Antibody Fv design against a gammaproteobacterial acylphosphatase

The binder covers two helical stretches and nearby loop residues of an acylphosphatase from Gammaproteobacteria. All structures and binding outcomes here are computed, not measured.

Target: MSRGADSGGSRASEGRVEGRVQGVSFRAAMQAAARRCGAAGWVRNRPDGSVEFLVQGDAAAVQAMLDWARRGPPGASVDAFNARETDPSPGLTDFEVRF

Starting Fv: VH: DVQLQESGPSLVKPSQTLSLTCSVTGDSIKSGLWSWIRKFPGNRLEYMGYVAPDGTTYYNPSLKSRISITRDTSKNQYYLDLNSVTTEDTATYYCANSPTLYWGQGTLVTVSA VL: DIVLTQSPATLSVTPGNSVSLSCRASQSVGLFLHWYQQKSHESPRLLIKFASYRHSGIPSRFSGSGSGTDFTLSINSVETEDFGMYFCQQILQPIETFGGGTKLEIK

A model of the two together, with the target as the first chain:
């Protein structure tokens, strides 16, 4: 079943993945996928070994990015995925790798 | 509101470089992905590559040694250079904004002696 | 490269009838699949983005479904202006690829 037309408004979700997710190019791959989706936001490694991110954009792009993050790039093993909707951050126009 | 318009020669000789310009209005090329796509006779579409907001590029491996995509953000234009063309490069060339929400009208480029 | 195989290559339909067009990916693309229409002498027109989201301004008779490797574009009650080429495109991997297209023609 098709979804409806574009919502026109920005959505934002912050999330976190755990497992073998660092050292597997997760951040670079997520940036590339987000850019192809037209999603803005950021991704970073956490000291506890997880990867944390924010994705922002239209609802379709955010949904696609969350679906992507559940699996990660080749070489990653995502054991846990958590995400929640949050308020959009003003001024985000690209997807950044943060440190 | 975003409009993309291709410009450049319609005829290029084999072994020369095909150079096209995409002029963008209604949005800034500093954000988003800005792509070149071509359609061959027989309706096959090929994604050629893009330039990202930080200036990095991604190219189709089949074209990697011959393709260059560059931009001039002050003119809000981006460019395709395809070196060493053959008759197999005859196609309609489109500029497009990724996630491919907007396409230019396309420009037919014929490679012929 | 991710290969997208569209079927059928040509589909003849009487206006008013409904059709389904198939796109299969050689490996999973998740939701990263778009559908385009291209009529003669026009640029491609985005119909469905991310497998199932109808693009703004696209008539509700167009719908998309699927995820992973199997995707369907459905046109309910085809109209005469719908004939032309239909392409799927995957945008998951850096070398984005297109299917070979389905030609929709009036029976």
């Amino acid at each position: 079943m098709s979804r409806g037309a574009d919502s026109g408004g920005s959505r934002a979700s912050e999330g976190r993945v755990e497992g073998r997710v660092q050292g597997v190019s997760f951040r670079a791959a997520m940036q590339a996928a987000a850019r192809r989706c037209g999603a803005a936001g950021w991704v970073r490694n956490r000291p506890d070994g997880s990867v944390e991110f924010l994705v922002q954009g239209d609802a379709a792009a955010v949904q696609a990015m969350l679906d992507w993050a559940r699996r990660g790039p080749p070489g990653a093993s995502v054991d846990a995925f958590n995400a929640r909707e949050t308020d959009p951050s003003p001024g985000l126009t690209d997807f950044e790798v943060r440190f | 509101d975003v409009q993309l318009q291709e410009s450049g020669p319609s005829l290029v000789k084999p072994s020369q470089t095909l150079s096209l310009t995409c002029s963008v209005t209604g949005d800034s090329i500093k954000s988003g992905l800005w792509s070149w796509i071509r359609k061959f006779p027989g309706n096959r579409l090929e994604y050629m590559g893009y330039v990202a907001p930080d200036g990095t590029t991604y190219y189709n491996p089949s074209l990697k040694s011959r393709i260059s995509i560059t931009r001039d953000t002050s003119k809000n234009q981006y460019y395709l250079d395809l070196n060493s063309v053959t008759t197999e490069d005859t196609a309609t060339y489109y500029c497009a904004n990724s996630p491919t929400l907007y396409w230019g009208q396309g420009t037919l480029v014929t490679v012929s002696a | 490269d991710i290969v997208l195989t569209q079927s059928p290559a040509t589909l003849s339909v009487t206006p008013g009838n409904s059709v389904s067009l198939s796109c299969r990916a050689s490996q999973s693309v998740g939701l990263f699949l778009h559908w385009y229409q291209q009529k003669s002498h026009e640029s491609p027109r985005l119909l469905i983005k991310f497998a199932s989201y109808r693009h703004s301004g696209i008539p509700s008779r167009f719908s998309g479904s699927g995820s992973g490797t199997d995707f369907t574009l459905s046109i309910n009650s085809v109209e005469t202006e719908d004939f032309g080429m239909y392409f799927c495109q995957q945008i998951l991997q850096p070398i984005e690829t297109f299917g070979g297209g389905t030609k929709l023609e009036i029976k």

The covered surface runs from Arg35 to Gly38 and from Asp58 to Arg71, with Asp94 nearby. Binder residues are marked HC (heavy chain) or LC (light chain) and numbered sequentially along each chain. Unmarked residues belong to the target.

Step 1. The variant with LC Gly30 to Leu is predicted to gain strength over the starting design. The glycine only grazes Asp67 and Arg71, whereas leucine packs against Arg71. This added nonpolar surface probably outweighs the contacts LC Leu31 loses with Gln63 and Ala64. The variant becomes the running best.

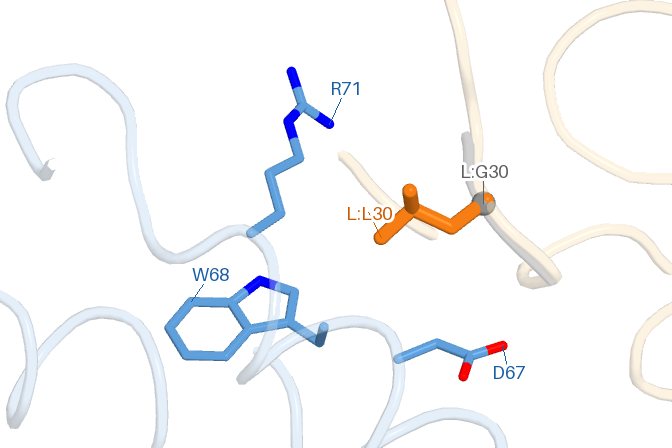
LC Gly30 to Leu, with the old side chain gray, the new one orange, and target residues Asp67, Trp68 and Arg71 blue. In every panel, a dashed line is a polar contact in that particular model; only those that persist from model to model count as bonds in the text.

Step 2. Logged HC Leu33 to Asn, LC Lys49 to Ser and LC Tyr53 to Leu. Predicted affinity: much worse. HC Leu33 had rested on Arg35 and Arg36, LC Lys49 formed a salt bridge with Asp58, and LC Tyr53 lay against Arg3, Ala59 and Ala60. Serine cannot keep that charge pair, but the variant has no reliable pose and the cause stays open.

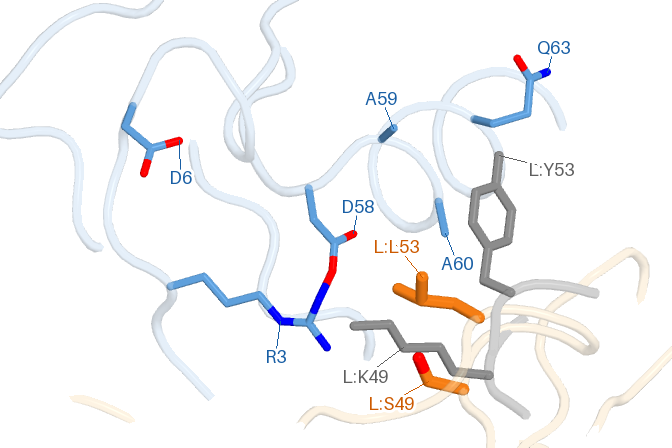
LC Lys49 to Ser and LC Tyr53 to Leu, near Asp58, Ala59 and Ala60.

Step 3. Combining HC Leu33 to Ile, LC Phe50 to Trp and LC Arg54 to Phe sharply weakens predicted binding. LC Phe50 had covered Cys37, Ala60, Ala61 and Ala64, while LC Arg54 merely brushed the target's N-terminus. Tryptophan may be too bulky for that patch, though no dependable pose emerges to check this.

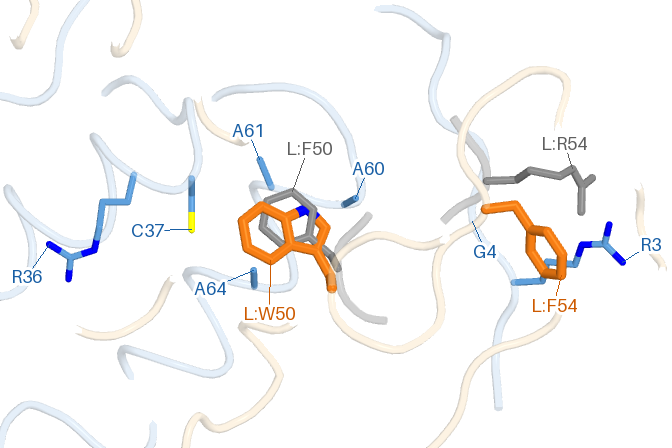
LC Phe50 to Trp and LC Arg54 to Phe, with Arg3, Cys37, Ala60 and Ala64.

Step 4. With HC Tyr50 to Lys, the binder is expected to grip the target far worse. The tyrosine hardly reaches Arg36, but lysine puts a positive charge close to it, and LC Glu96 loses its contact there. Repulsion is the likely explanation.

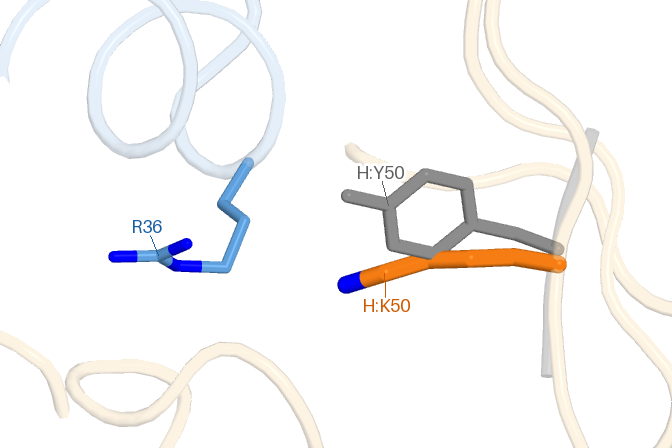
HC Tyr50 to Lys beside Arg36.

Step 5. Grafting HC Tyr50 to Ser, LC Phe50 to Ser and LC Glu96 to Tyr onto the running best greatly loosens its modelled grip. LC Ser50 hydrogen-bonds to the Ala60 backbone but gives up Cys37, Ala61 and Ala64, plausibly a poor trade. LC Tyr96 still meets Arg36, now without a negative charge. HC Ser50 makes no lasting contact, and HC Leu33 loses Arg35.

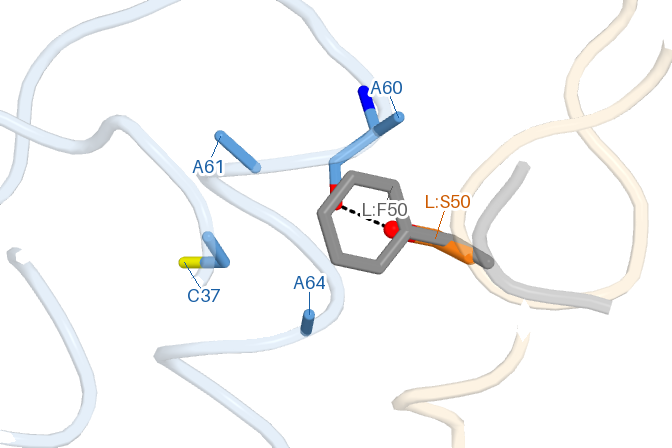
LC Phe50 to Ser, with Cys37, Ala60, Ala61 and Ala64.

Step 6. Quick pass on LC Phe50 to Tyr, LC Tyr53 to Leu and LC His55 to Leu: predicted to hurt binding badly. LC Tyr50 hydrogen-bonds to the Cys37 backbone but stops packing against Cys37 and Ala61. LC Leu53 retains only Ala60, and LC position 55 loses a faint touch on Ala5. Again, a hydrogen bond does not appear to repay lost packing.

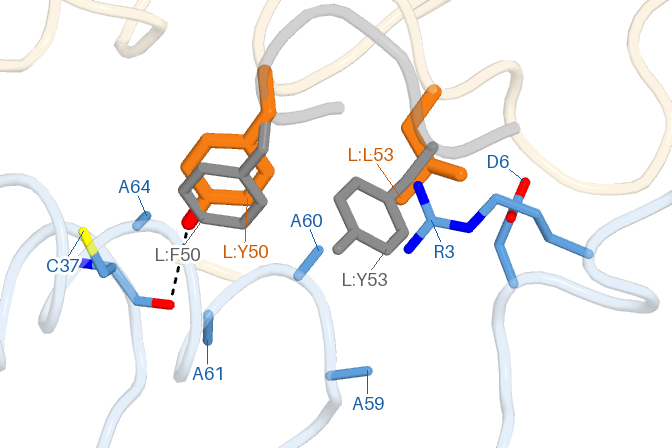
LC Phe50 to Tyr and LC Tyr53 to Leu, with Cys37, Ala59, Ala60 and Ala61.

Step 7. The variant with HC Tyr50 to Pro, HC Asp54 to Asn and LC Ser56 to Asp roughly keeps the predicted strength of the running best. Neutral HC Asn54 gives up the Arg35 salt bridge, and the other two positions lose marginal contacts. New packing may compensate: HC Pro53 against Arg35, and LC Ile91 and LC Pro94 against Arg36. The changes are not kept.

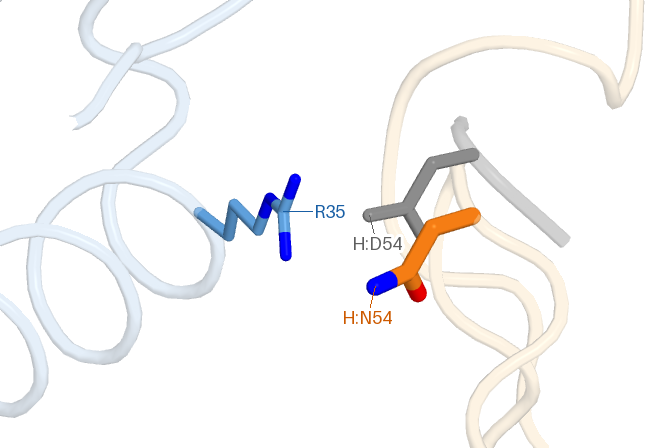
HC Asp54 to Asn beside Arg35.

Step 8. Logged HC Thr56 to Val, LC Phe32 to Val and LC Tyr53 to Arg. Computed affinity: much worse. HC Thr56 had only skimmed Arg35, but LC Phe32 packed against Cys37, Ala64 and Trp68. Valine may be too short there, and LC Arg53 could repel Arg3. Without a trustworthy pose, both remain guesses.

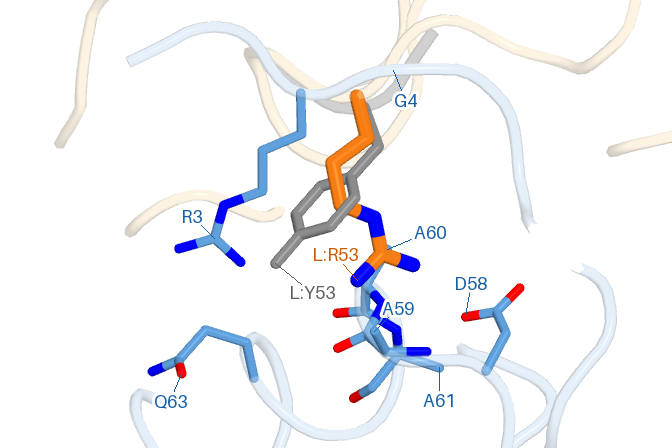
LC Tyr53 to Arg laid onto the earlier pose, near Arg3, Asp58 and Ala60.

Step 9. Combining HC Pro53 to Ala, LC Ser28 to His and LC Leu31 to Phe leaves predicted binding about unchanged. HC Ala53 eases off Asp94, LC His28 grazes Arg71 as serine did, and LC Phe31 packs against Asp67 as leucine did. The larger side chains find no new partners, and the running best stands.

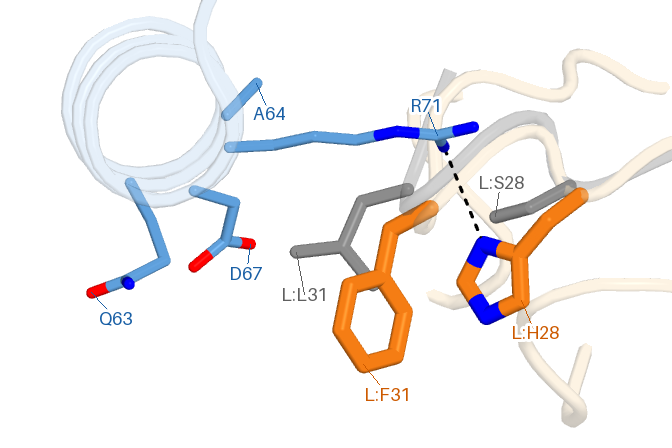
LC Ser28 to His and LC Leu31 to Phe, near Asp67 and Arg71.

Step 10. With HC Leu33 to Tyr, HC Ser98 to Gly and LC Ser52 to Met, the binder grips far worse in the model. HC Tyr33 keeps Arg35 but loses Arg36, and HC Ala52 comes off Arg35. LC Met52 loses backbone hydrogen bonds with Ser2 and Arg3. HC position 98 has no stable contact before or after. Any of these changes could contribute.

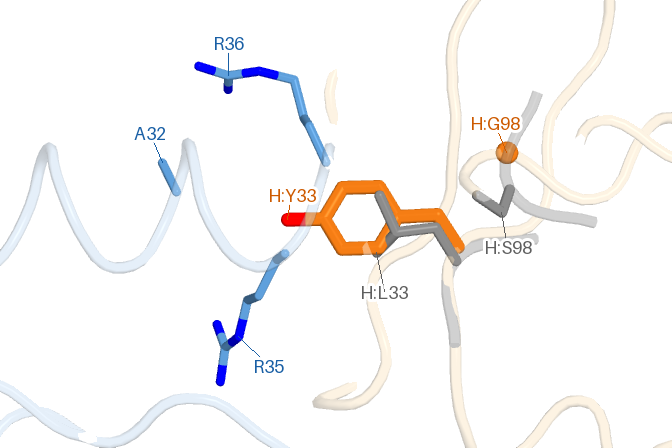
HC Leu33 to Tyr and HC Ser98 to Gly, with Arg35 and Arg36.

Step 11. Grafting LC Ser52 to Lys onto the running best leaves its predicted grip about the same. The hydrogen bonds with Ser2 and Arg3 vanish here too, so they seem dispensable. That points toward the heavy-chain changes in step 10, although lysine is not methionine. The serine stays.

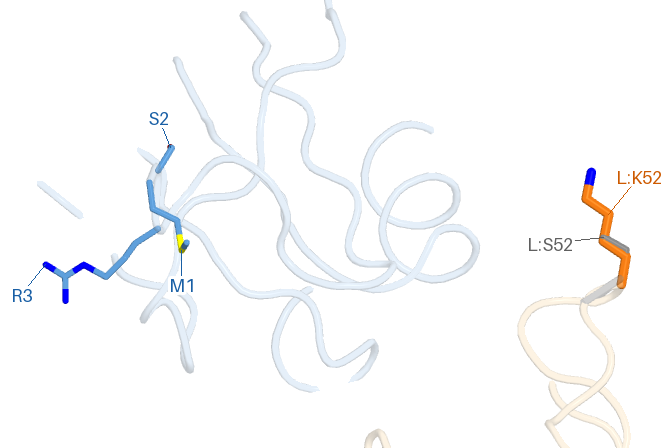
LC Ser52 to Lys, near Met1, Ser2 and Arg3.

Step 12. Quick pass on HC Leu33 to Phe, LC Ser28 to Lys and LC Leu30 to Ser: expected to hurt binding severely. No convincing pose forms. Serine removes the leucine that packed against Arg71, and lysine brings a like charge nearby. This is also another set that replaces HC Leu33 and fares badly, though that position is never changed alone.

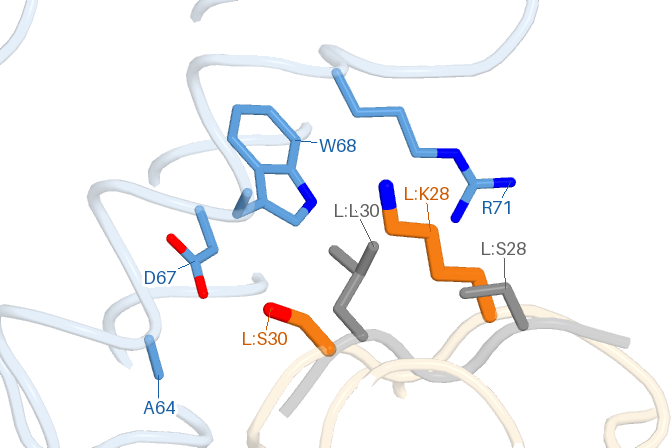
LC Ser28 to Lys and LC Leu30 to Ser laid onto the earlier pose, near Asp67 and Arg71.

Step 13. The variant with HC Tyr50 to Leu loses predicted strength against the running best. The faint touch on Arg36 disappears and HC Leu33 also loses Arg36, although LC Ile91 gains Cys37. The effect may work through these neighbors. Proline was tolerated here within step 7, so an aromatic ring is not always required.

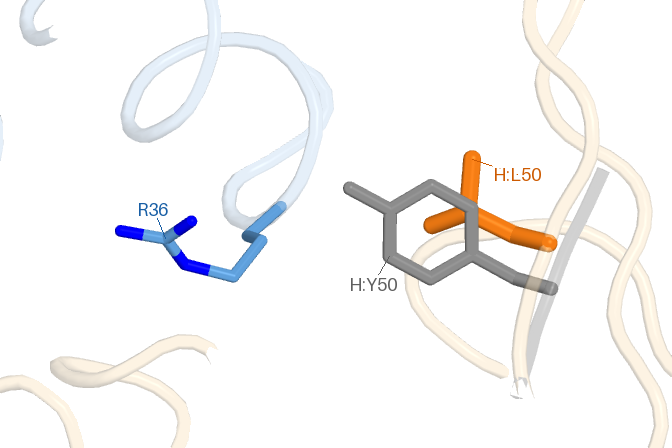
HC Tyr50 to Leu beside Arg36.

Step 14. Logged HC Pro53 to Ala, LC Phe32 to Met and LC Pro94 to Val. Predicted affinity: improved. The pose shifts, with HC Ala53 leaving Asp94 and LC Met32 keeping only Trp68. LC Val94 and LC Ile91 now pack against Arg36, while HC Ala52 loses Arg35 and LC Glu96 loses Arg36. LC Leu30 gains Asp67, and LC Ser28 makes a backbone hydrogen bond to Arg71. The new seating may explain the gain, and all three changes carry forward.

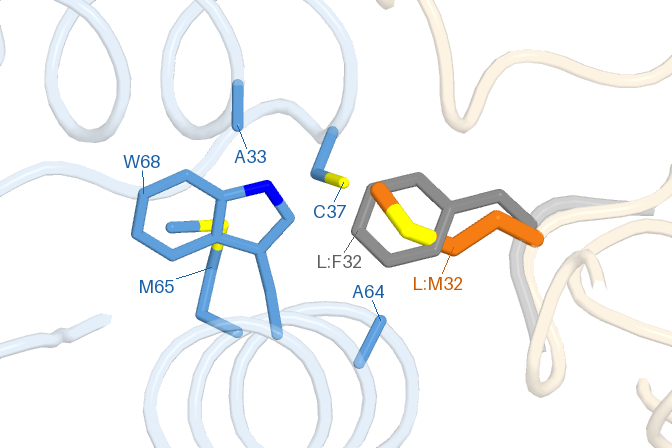
LC Phe32 to Met, with Cys37, Ala64 and Trp68.

Step 15. Combining HC Tyr58 to Phe, LC Ile91 to Leu and LC Gln93 to Asp leaves modelled binding essentially unchanged. LC Leu91 reproduces isoleucine's backbone hydrogen bond to Arg36 and its packing against Arg36 and Cys37. LC position 93 still only brushes Arg36, and HC position 58 remains out of steady contact. The HC Ala52 and LC Glu96 contacts return, but the LC Ser28 bond goes. The set is not adopted.

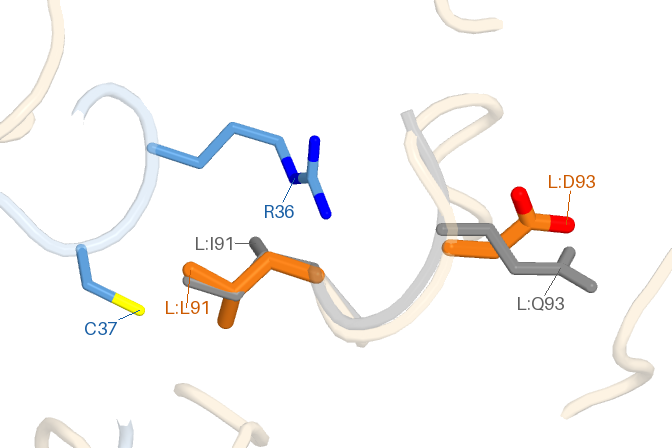
LC Ile91 to Leu and LC Gln93 to Asp, with Arg36 and Cys37.

Step 16. With HC Pro99 to Ala, LC Leu30 to Gln and LC Gln93 to Asp, the binder is predicted to grip better. LC Gln30 keeps leucine's packing against Asp67 and Arg71, and its amide adds hydrogen bonds to the Asp67 side chain and backbone. LC Leu31 gains Gln63, Ala64 and Asp67. HC Ala99 draws back from Gly38, and LC Asp93 stays marginal. Glutamine is the likeliest contributor, though it is not tested alone. All three changes are kept.

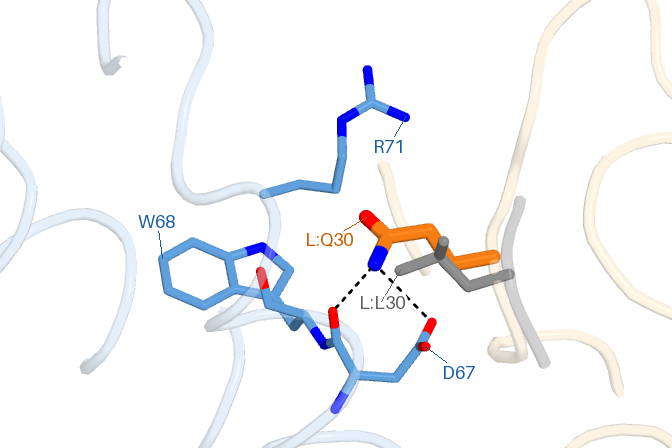
LC Leu30 to Gln, with Asp67, Trp68 and Arg71.

The step 16 design is the overall best, with a confidently modelled interface and far better predicted binding than the start. It carries HC Ala53 and HC Ala99, plus LC Gln30, LC Met32, LC Asp93 and LC Val94.

Final Fv: VH: DVQLQESGPSLVKPSQTLSLTCSVTGDSIKSGLWSWIRKFPGNRLEYMGYVAADGTTYYNPSLKSRISITRDTSKNQYYLDLNSVTTEDTATYYCANSATLYWGQGTLVTVSA VL: DIVLTQSPATLSVTPGNSVSLSCRASQSVQLMLHWYQQKSHESPRLLIKFASYRHSGIPSRFSGSGSGTDFTLSINSVETEDFGMYFCQQILDVIETFGGGTKLEIK

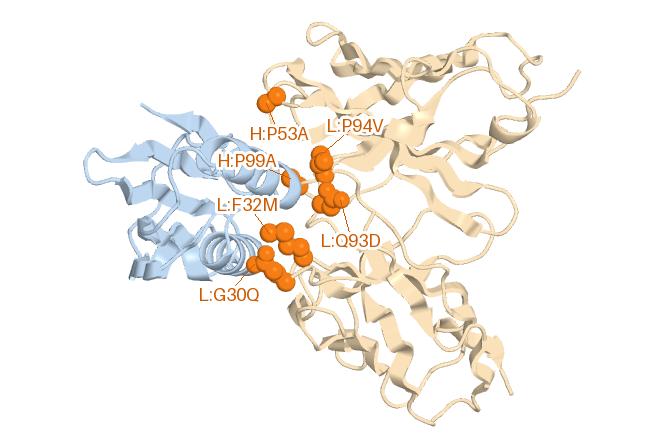
The final complex, with the target pale blue, the binder pale orange and side chains that differ from the start as orange spheres.

The predictions favor hydrophobic cover on the target's small residues. In the final design, LC Phe50 spans Cys37, Ala60, Ala61 and Ala64, LC Tyr53 adjoins it at Ala60, and LC Met32 reaches Cys37, Ala64 and Trp68. Beside Asp67 and Arg71, LC position 30 favors a side chain long enough to pack, apparently best with an amide tip, supported by LC Leu31.

Arg35 and Arg36 favor aliphatic packing from HC Leu33 and LC Ile91, with backbone hydrogen bonds to Arg36 from LC Ile91 and LC Leu92. Salt bridges join LC Lys49 to Asp58 and HC Asp54 to Arg35, though the latter seems replaceable.

The clearest things to avoid are lysine near Arg36 and leucine at HC position 50. On evidence from combined changes only, the predictions also disfavor replacing HC Leu33, LC Phe50 or LC Tyr53, or trading their packing for a lone hydrogen bond.